# Side-chain chemistry at a minibinder interface with nudC

The site considered here on nuclear movement protein nudC, from leotiomyceta, confronts a binder with contrasting chemistries. Threonine-rich strands are bordered by acidic residues, whose charges are costly to withdraw from water, while the neighboring helices expose a nonpolar surface rich in methionine. A 65-residue minibinder reaches across both.

The target sequence, which may be a single domain of the protein, is: MADVKEPTPQEEATAKAKEAEEQAALPYKWTQTIGDLDITLEVPGNLKGRDLKVEIKKKSLVLGIKGQEPIISGDFPHEIHVDDSTWTLTSSPSGTKTLELHLDKINKMEWWAHVITSAPKIDITKITPENSKLGDLDGETRGMVEKMMYDQRQKEMGQPTSDEQKKVDMLENFKKQHPEMDFSKAKMN

The starting binder sequence is: QLSARQRVRILYMLIKLLRRARRAYYEAAASGNPEEAERLIRLIRVLERFLERFADENPDIEFQR

Structure prediction before any mutation:
Amino acid sequence: MADVKEPTPQEEATAKAKEAEEQAALPYKWTQTIGDLDITLEVPGNLKGRDLKVEIKKKSLVLGIKGQEPIISGDFPHEIHVDDSTWTLTSSPSGTKTLELHLDKINKMEWWAHVITSAPKIDITKITPENSKLGDLDGETRGMVEKMMYDQRQKEMGQPTSDEQKKVDMLENFKKQHPEMDFSKAKMN
Amino acid sequence: QLSARQRVRILYMLIKLLRRARRAYYEAAASGNPEEAERLIRLIRVLERFLERFADENPDIEFQR
Repeated sequence: MADVKEPTPQEEATAKAKEAEEQAALPYKWTQTIGDLDITLEVPGNLKGRDLKVEIKKKSLVLGIKGQEPIISGDFPHEIHVDDSTWTLTSSPSGTKTLELHLDKINKMEWWAHVITSAPKIDITKITPENSKLGDLDGETRGMVEKMMYDQRQKEMGQPTSDEQKKVDMLENFKKQHPEMDFSKAKMN
Repeated sequence: QLSARQRVRILYMLIKLLRRARRAYYEAAASGNPEEAERLIRLIRVLERFLERFADENPDIEFQR
């Protein structure tokens, strides 16, 4: 019996196709970077945030519409920072709404194979380390926040008020004292 | 003109900043550092006002403050 069997290119393609099929069958979509993870699903457009049950815990998630069975209920494979995680509900032109959860990973040096332990896994050995570069939202987002803060400061400098300048200075001081925040990695200076 | 995805990502960062500032404030107050706590309270108020403006400008996005 052969002790080692390497997959052929065709066997790899078949496995990738099965993975894609299993992921497409989920009631949600998800993407990740090394440091965070986003879950998205569409809900009826007449819903408000108060109509949703969204329980994000350190190692579990319950998500659904109040009064109905949960859409997602299970354990994460790894821990998240609850206070750094949040969710939004965004109206679309189509009349539906997009419910999106943003989860902040505790271990920012590991990929997740699935969101919920009962769900089919992806092959994390195929993830490129530069996924965030094609959709580098943290760096792009940090640049946008920096621009927004700079533009606000420029408007305030056109009006002689020292209180608004102190607000900008407070943010800069906070950045120095909390270098662990992701925005400190970009060229924010 | 920013896309909905871009606006949502900015919002995630602003909320994270605010919550970290709040945690830092409670830590400073608990450790007897009133100068740092006062600086953090002012930062918190700046971030809250910025989020209020962001919410007014982005009514298509519902989020938790």

All structures and binding outcomes here are computed predictions, with no affinity measurements behind them. Every substitution is made in the binder, and each trial is compared with the reference, the best design up to that point.

## Trial 1: Valine in place of Arg53

Valine in place of Arg53, in the second helix, leaves predicted binding about the same. The arginine hydrogen-bonds to target Gln152, whereas the short, nonpolar valine finds no lasting partner. Binder Arg9 and Ile10 also lose contact with target Leu137 and Val145, respectively. The hydrogen bond appears to contribute little, and the starting design remains the reference.

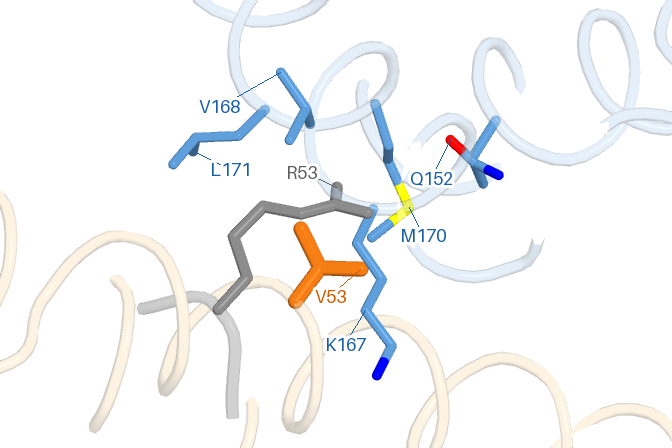
Valine (orange) in place of binder Arg53 (gray), with target residues including Gln152, Lys167 and Met170 in blue. Throughout, dashed lines are the polar contacts of just the one model drawn; the discussion ignores those that don't recur across predictions.

## Trial 2: Phenylalanine in place of Tyr12

With phenylalanine in place of Tyr12, in the first helix, the design is a better predicted binder. Tyrosine lies against target Thr86, Thr88, Glu100 and His102 and hydrogen-bonds to Thr88. Phenylalanine, lacking the hydroxyl, gives up that bond but keeps these neighbors and adds target Trp87.

Elsewhere, binder Arg20 gains a salt bridge to target Asp104 while approaching the like-charged target Lys108. Binder Gln6 loses its hydrogen bond to target Glu140, and binder Arg23 its salt bridge to target Asp83. The hydroxyl seems dispensable, although these mixed changes do not pinpoint the source of the gain. Phe12 is carried forward.

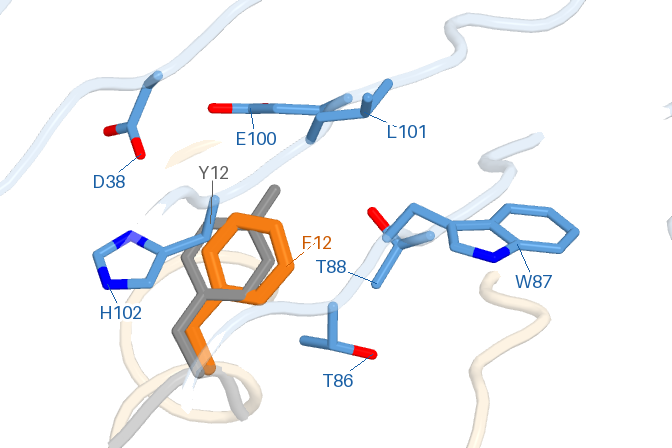
Phenylalanine in place of binder Tyr12, with target Thr86, Trp87, Thr88, Glu100 and His102.

## Trial 3: Glutamate in place of Leu43

Glutamate in place of Leu43, in the second helix, brings a predicted gain. Leucine makes nonpolar contact with target Met170 and Phe174, while glutamate has no persistent contact with the target. Binder Arg20 also loses both its salt bridge to target Asp104 and its proximity to target Lys108. A carboxylate may suit a position that can face water, but the contacts do not explain the improvement. Glu43 joins the reference.

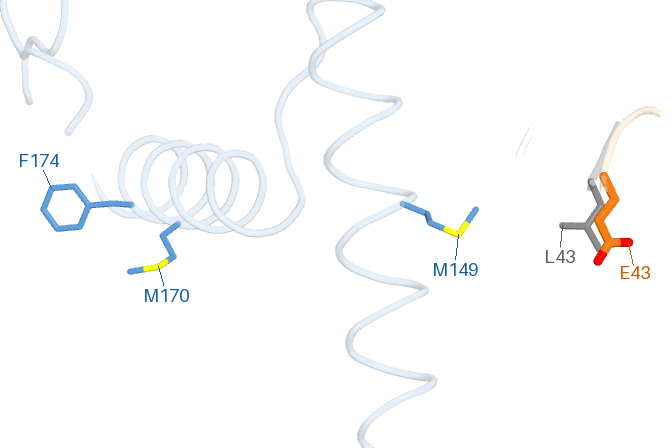
Glutamate in place of binder Leu43, with target Met149, Met170 and Phe174.

## Trial 4: Leucine in place of Met13 and valine in place of Phe50

Together, leucine in place of Met13 and valine in place of Phe50 are predicted to stabilize the complex. In the first helix, leucine keeps the methionine's contacts with target Arg142 and Val145 and adds Thr141. In the second, valine meets the same target residues as the larger ring: Met148, Met149 and Gln152.

Binder Val46 now reaches target Met149, Gln152 and Arg153, while binder Ile10 parts from target Val145. The more compact side chains may let the helices fit together more closely, though neither can be credited alone. Both are retained.

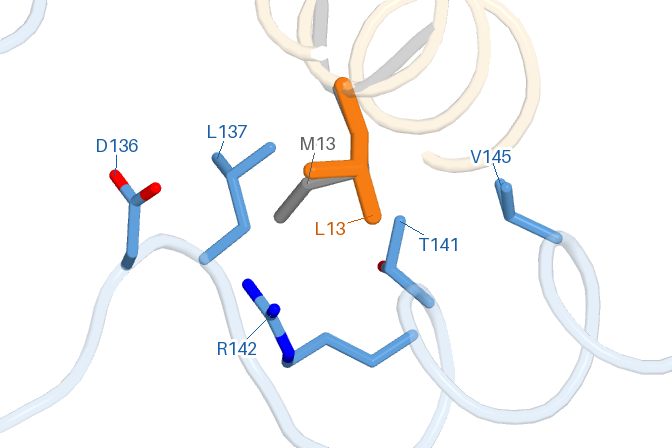
Leucine in place of binder Met13, with the old binder overlaid on the new pose beside target Thr141, Arg142 and Val145.

## Trial 5: Histidine in place of Phe12 and tryptophan in place of Tyr26

Histidine in place of Phe12, combined with tryptophan in place of Tyr26, produces no clear predicted change. Histidine restores the hydrogen bond to target Thr88 but loses contact with target Trp87. Farther along the first helix, tryptophan fails to keep the tyrosine's contact with target Met181. The effects may be small or may cancel, and neither substitution is kept.

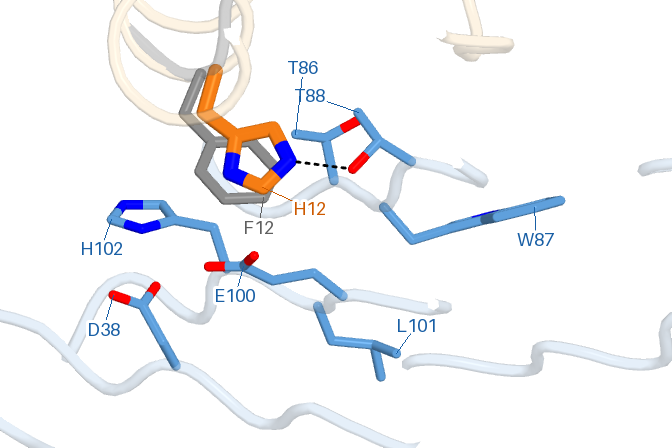
Histidine in place of binder Phe12, with target Thr86, Trp87, Thr88 and His102.

## Trial 6: Isoleucine in place of Glu62

Isoleucine in place of Glu62, in the binder's strand, is predicted to be neutral. A hydrogen bond to the backbone of target Gly49 is exchanged for nonpolar contact with target Leu89. The main-chain hydrogen bond with Leu89 survives, which may explain why such different side chains serve about equally. The reference keeps Glu62.

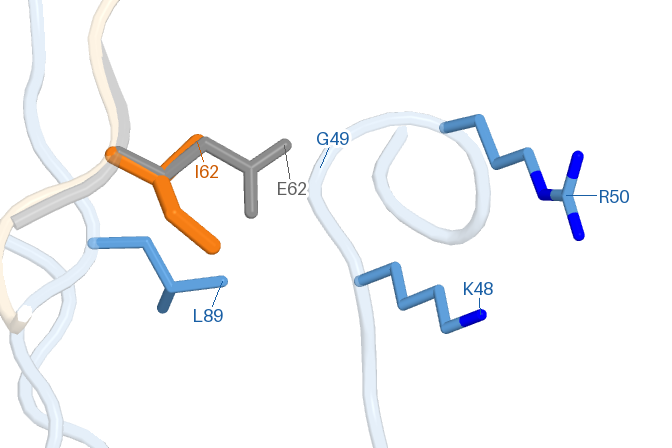
Isoleucine in place of binder Glu62, with target Lys48, Gly49, Arg50 and Leu89.

## Trial 7: Tryptophan in place of Leu47

Tryptophan in place of Leu47, in the second helix, makes a poorer predicted binder. Leucine rests against target Met149, and tryptophan extends this contact to target Val145. The added contact does not account for the loss, though the bulky, rigid indole may be hard to accommodate between helices. Leu47 stays.

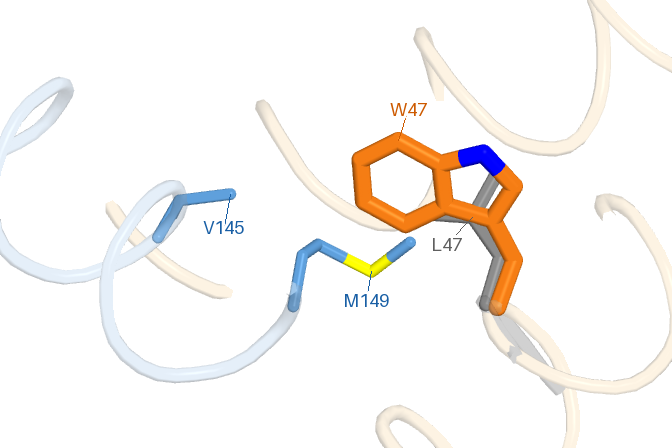
Tryptophan in place of binder Leu47, with target Val145 and Met149.

## Trial 8: Valine in place of Phe12 and alanine in place of Gly32

With valine in place of Phe12 and alanine in place of Gly32, the design is about as likely to bind, by the model. Valine retains only target Thr86 and His102 from the ring's neighbors, and binder Lys16 gains contact with His102. Binder position 32, in a loop, engages the target in neither form. An aromatic ring thus seems unnecessary at position 12, at least in this pairing. The reference is unchanged.

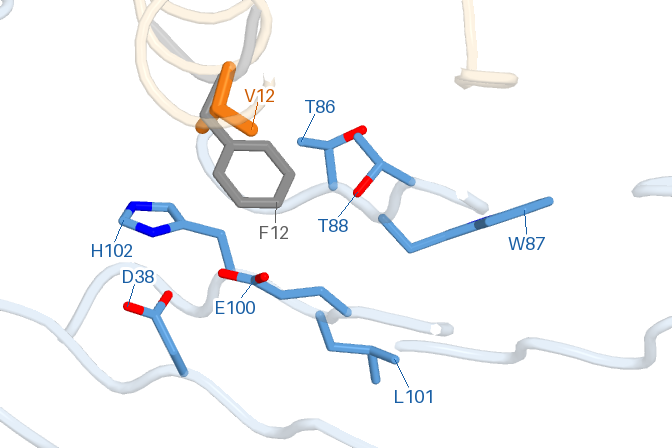
Valine in place of binder Phe12, with target Thr86, Trp87, Thr88 and His102.

## Trial 9: Proline in place of Arg20 and methionine in place of Phe54

Proline in place of Arg20, together with methionine in place of Phe54, causes a large predicted loss. Arginine lies against target Asp84 and forms a salt bridge with it, whereas proline only grazes it. In the second helix, methionine preserves the phenylalanine's contact with target Met148. Binder Ile10 also regains target Val145.

Position 20 is the likelier cause, since proline removes the charge and interrupts backbone hydrogen bonding in the first helix, but this trial cannot separate the substitutions. Both are discarded.

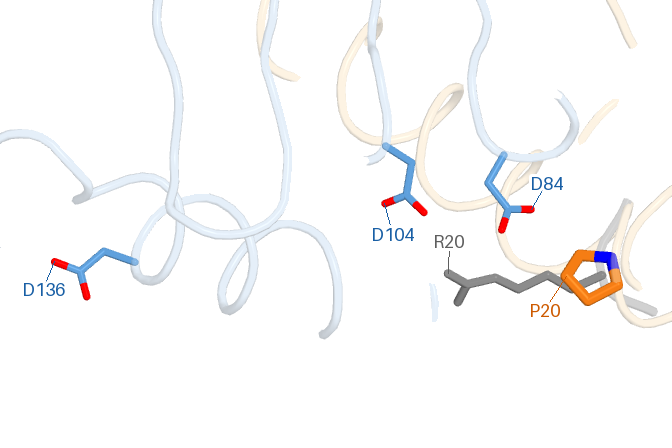
Proline in place of binder Arg20, with target Asp84, Asp104 and Asp136.

## Trial 10: Asparagine in place of Phe12 and lysine in place of Ile15

Asparagine in place of Phe12 and lysine in place of Ile15 are jointly predicted to destabilize the complex. Asparagine merely brushes target Thr86, Thr88 and His102, and lysine replaces the isoleucine's nonpolar contact with Thr86 by a hydrogen bond.

Binder Phe63 gains contact with target Thr88, and binder Gln64 a hydrogen bond to target Thr86. Binder Lys16 loses contact with target Asp84, while binder Arg19 settles against target Asp83 but loses its bond to the backbone of target Ser85. The new polar interactions plausibly fail to repay the lost nonpolar cover over the strand, although neither substitution is isolated. The reference stands.

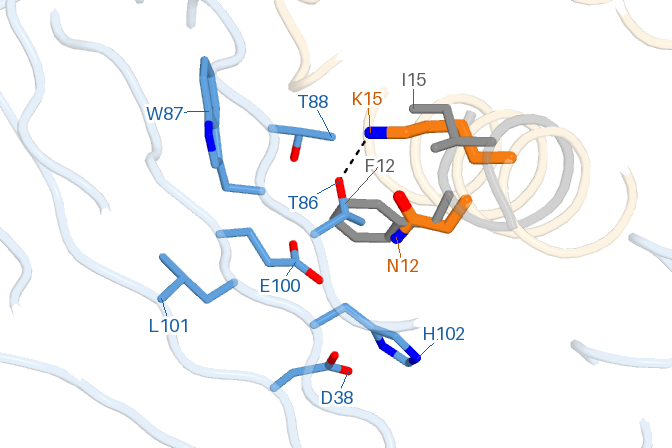
Asparagine and lysine in place of binder Phe12 and Ile15, with target Thr86, Thr88 and His102.

## Trial 11: Leucine in place of Arg20

Leucine in place of Arg20 makes the design far less likely to bind, by the model. The salt bridge to target Asp84 disappears, and leucine establishes nothing in return. Because leucine is well suited to helices, the loss points to the missing charge and reach of arginine. Losing Arg20 could therefore explain trial 9 even without helix distortion. The arginine is retained.

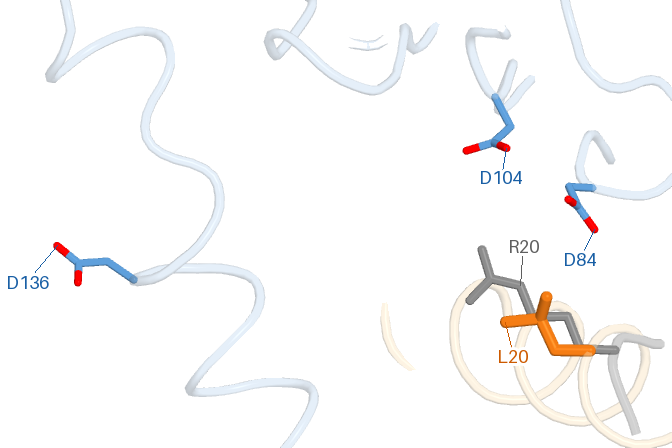
Leucine in place of binder Arg20, with target Asp84, Asp104 and Asp136.

## Trial 12: Glutamine in place of Arg5

Glutamine in place of Arg5 yields a comparable predicted binder. Near the start of the first helix, arginine forms salt bridges with target Asp38 and Glu100, while glutamine has no regular partner. These ion pairs may do little more than repay their desolvation, a reminder that salt bridges differ in value. Arg5 remains.

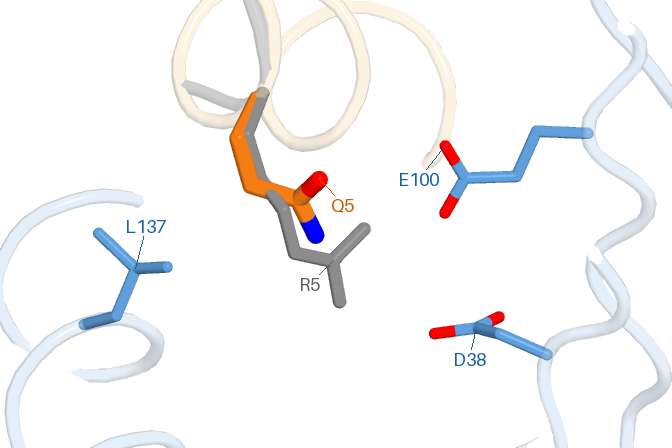
Glutamine in place of binder Arg5, with target Asp38, Glu100 and Leu137.

## Trial 13: Methionine in place of Gln64

Methionine in place of Gln64 gives neither a clear predicted gain nor a loss. From the binder's terminal loop, both side chains lean on target Trp87, suggesting that this contact is insensitive to polarity. The substitution is not adopted.

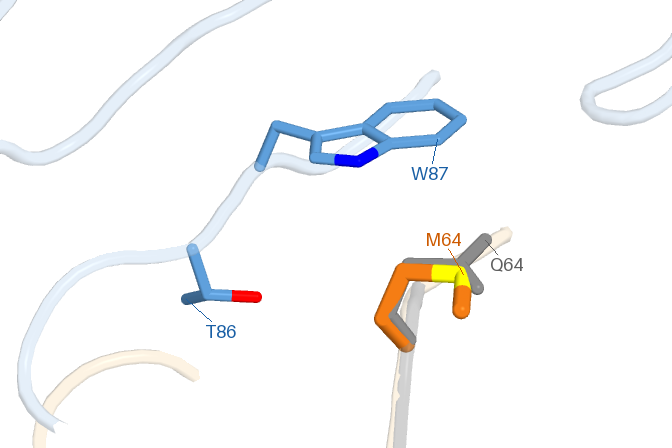
Methionine in place of binder Gln64, with target Thr86 and Trp87.

## Trial 14: Glycine in place of Ala29

With glycine in place of Ala29, predicted binding is essentially unchanged. Alanine, late in the first helix, makes only glancing contact with target Lys185, and glycine loses it. The methyl group seems to matter little here, and the reference keeps Ala29.

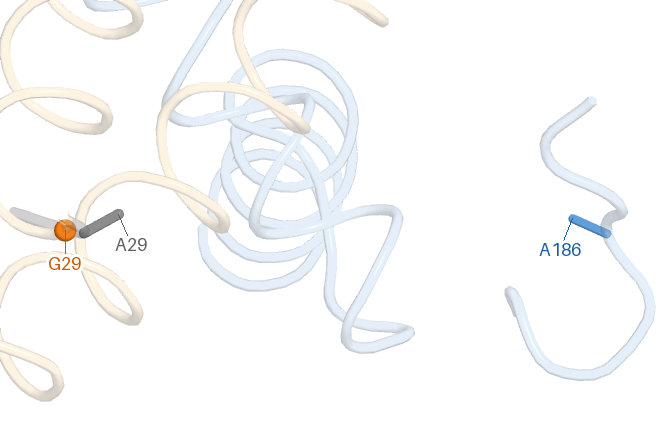
Glycine in place of binder Ala29, with target Ala186.

## Trial 15: Aspartate in place of Arg23

Aspartate in place of Arg23, in the first helix, results in a predicted loss. Arginine forms salt bridges with target Asp83 and Asp84, whereas aspartate sets a negative charge beside Asp83. Exchanging attraction for repulsion is the probable cause, and Arg23 is kept.

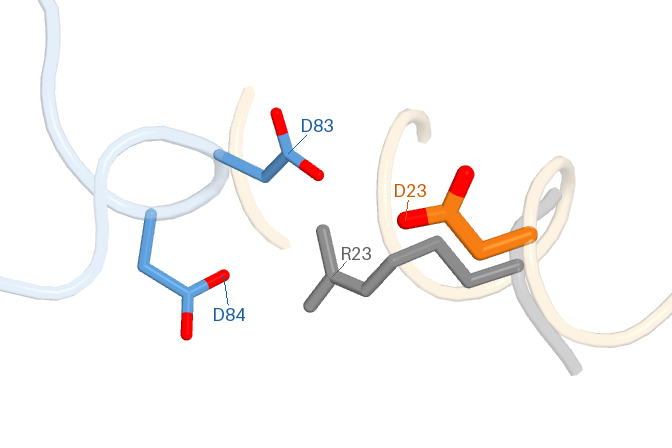
Aspartate in place of binder Arg23, with target Asp83 and Asp84.

## The resulting design and the preferences of the site

The best design is that of trial 4, a far better predicted binder than the start. It carries phenylalanine in place of Tyr12, leucine in place of Met13, glutamate in place of Leu43 and valine in place of Phe50.

Its sequence is: QLSARQRVRILFLLIKLLRRARRAYYEAAASGNPEEAERLIREIRVLERVLERFADENPDIEFQR

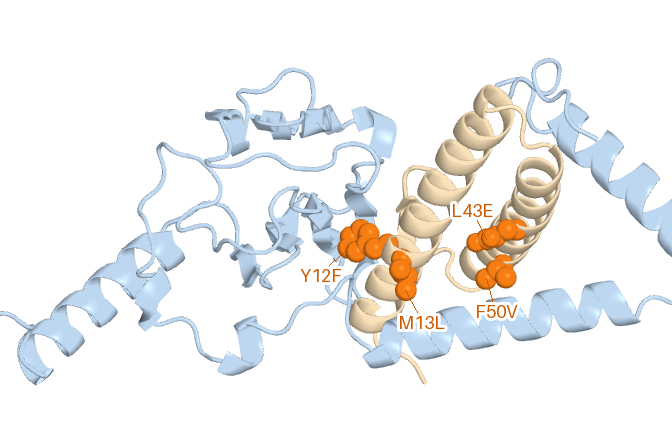
The whole final complex, with the target in pale blue, the binder in pale orange and side chains that differ from the start as orange spheres.

The predictions favor long, positive side chains facing the target's acidic loop: above all binder Arg20 against target Asp84, and also binder Arg23 against Asp83 and Asp84. Over the target's strands they favor phenylalanine rather than tyrosine at binder position 12, with histidine and valine tolerated in the pairings tried. Against the target's helices they favor aliphatic binder residues of modest size, namely Leu13 and Val50 as a pair, and Leu47. Glutamate is preferred to leucine at position 43 despite lacking a target partner.

Binder positions 5, 29, 53, 62 and 64 accept the substitutions tried with little predicted effect. The changes to avoid, by the model, are removing the positive charge at position 20, reversing it at 23, placing tryptophan at 47, and exchanging the nonpolar residues at 12 and 15 for polar ones together.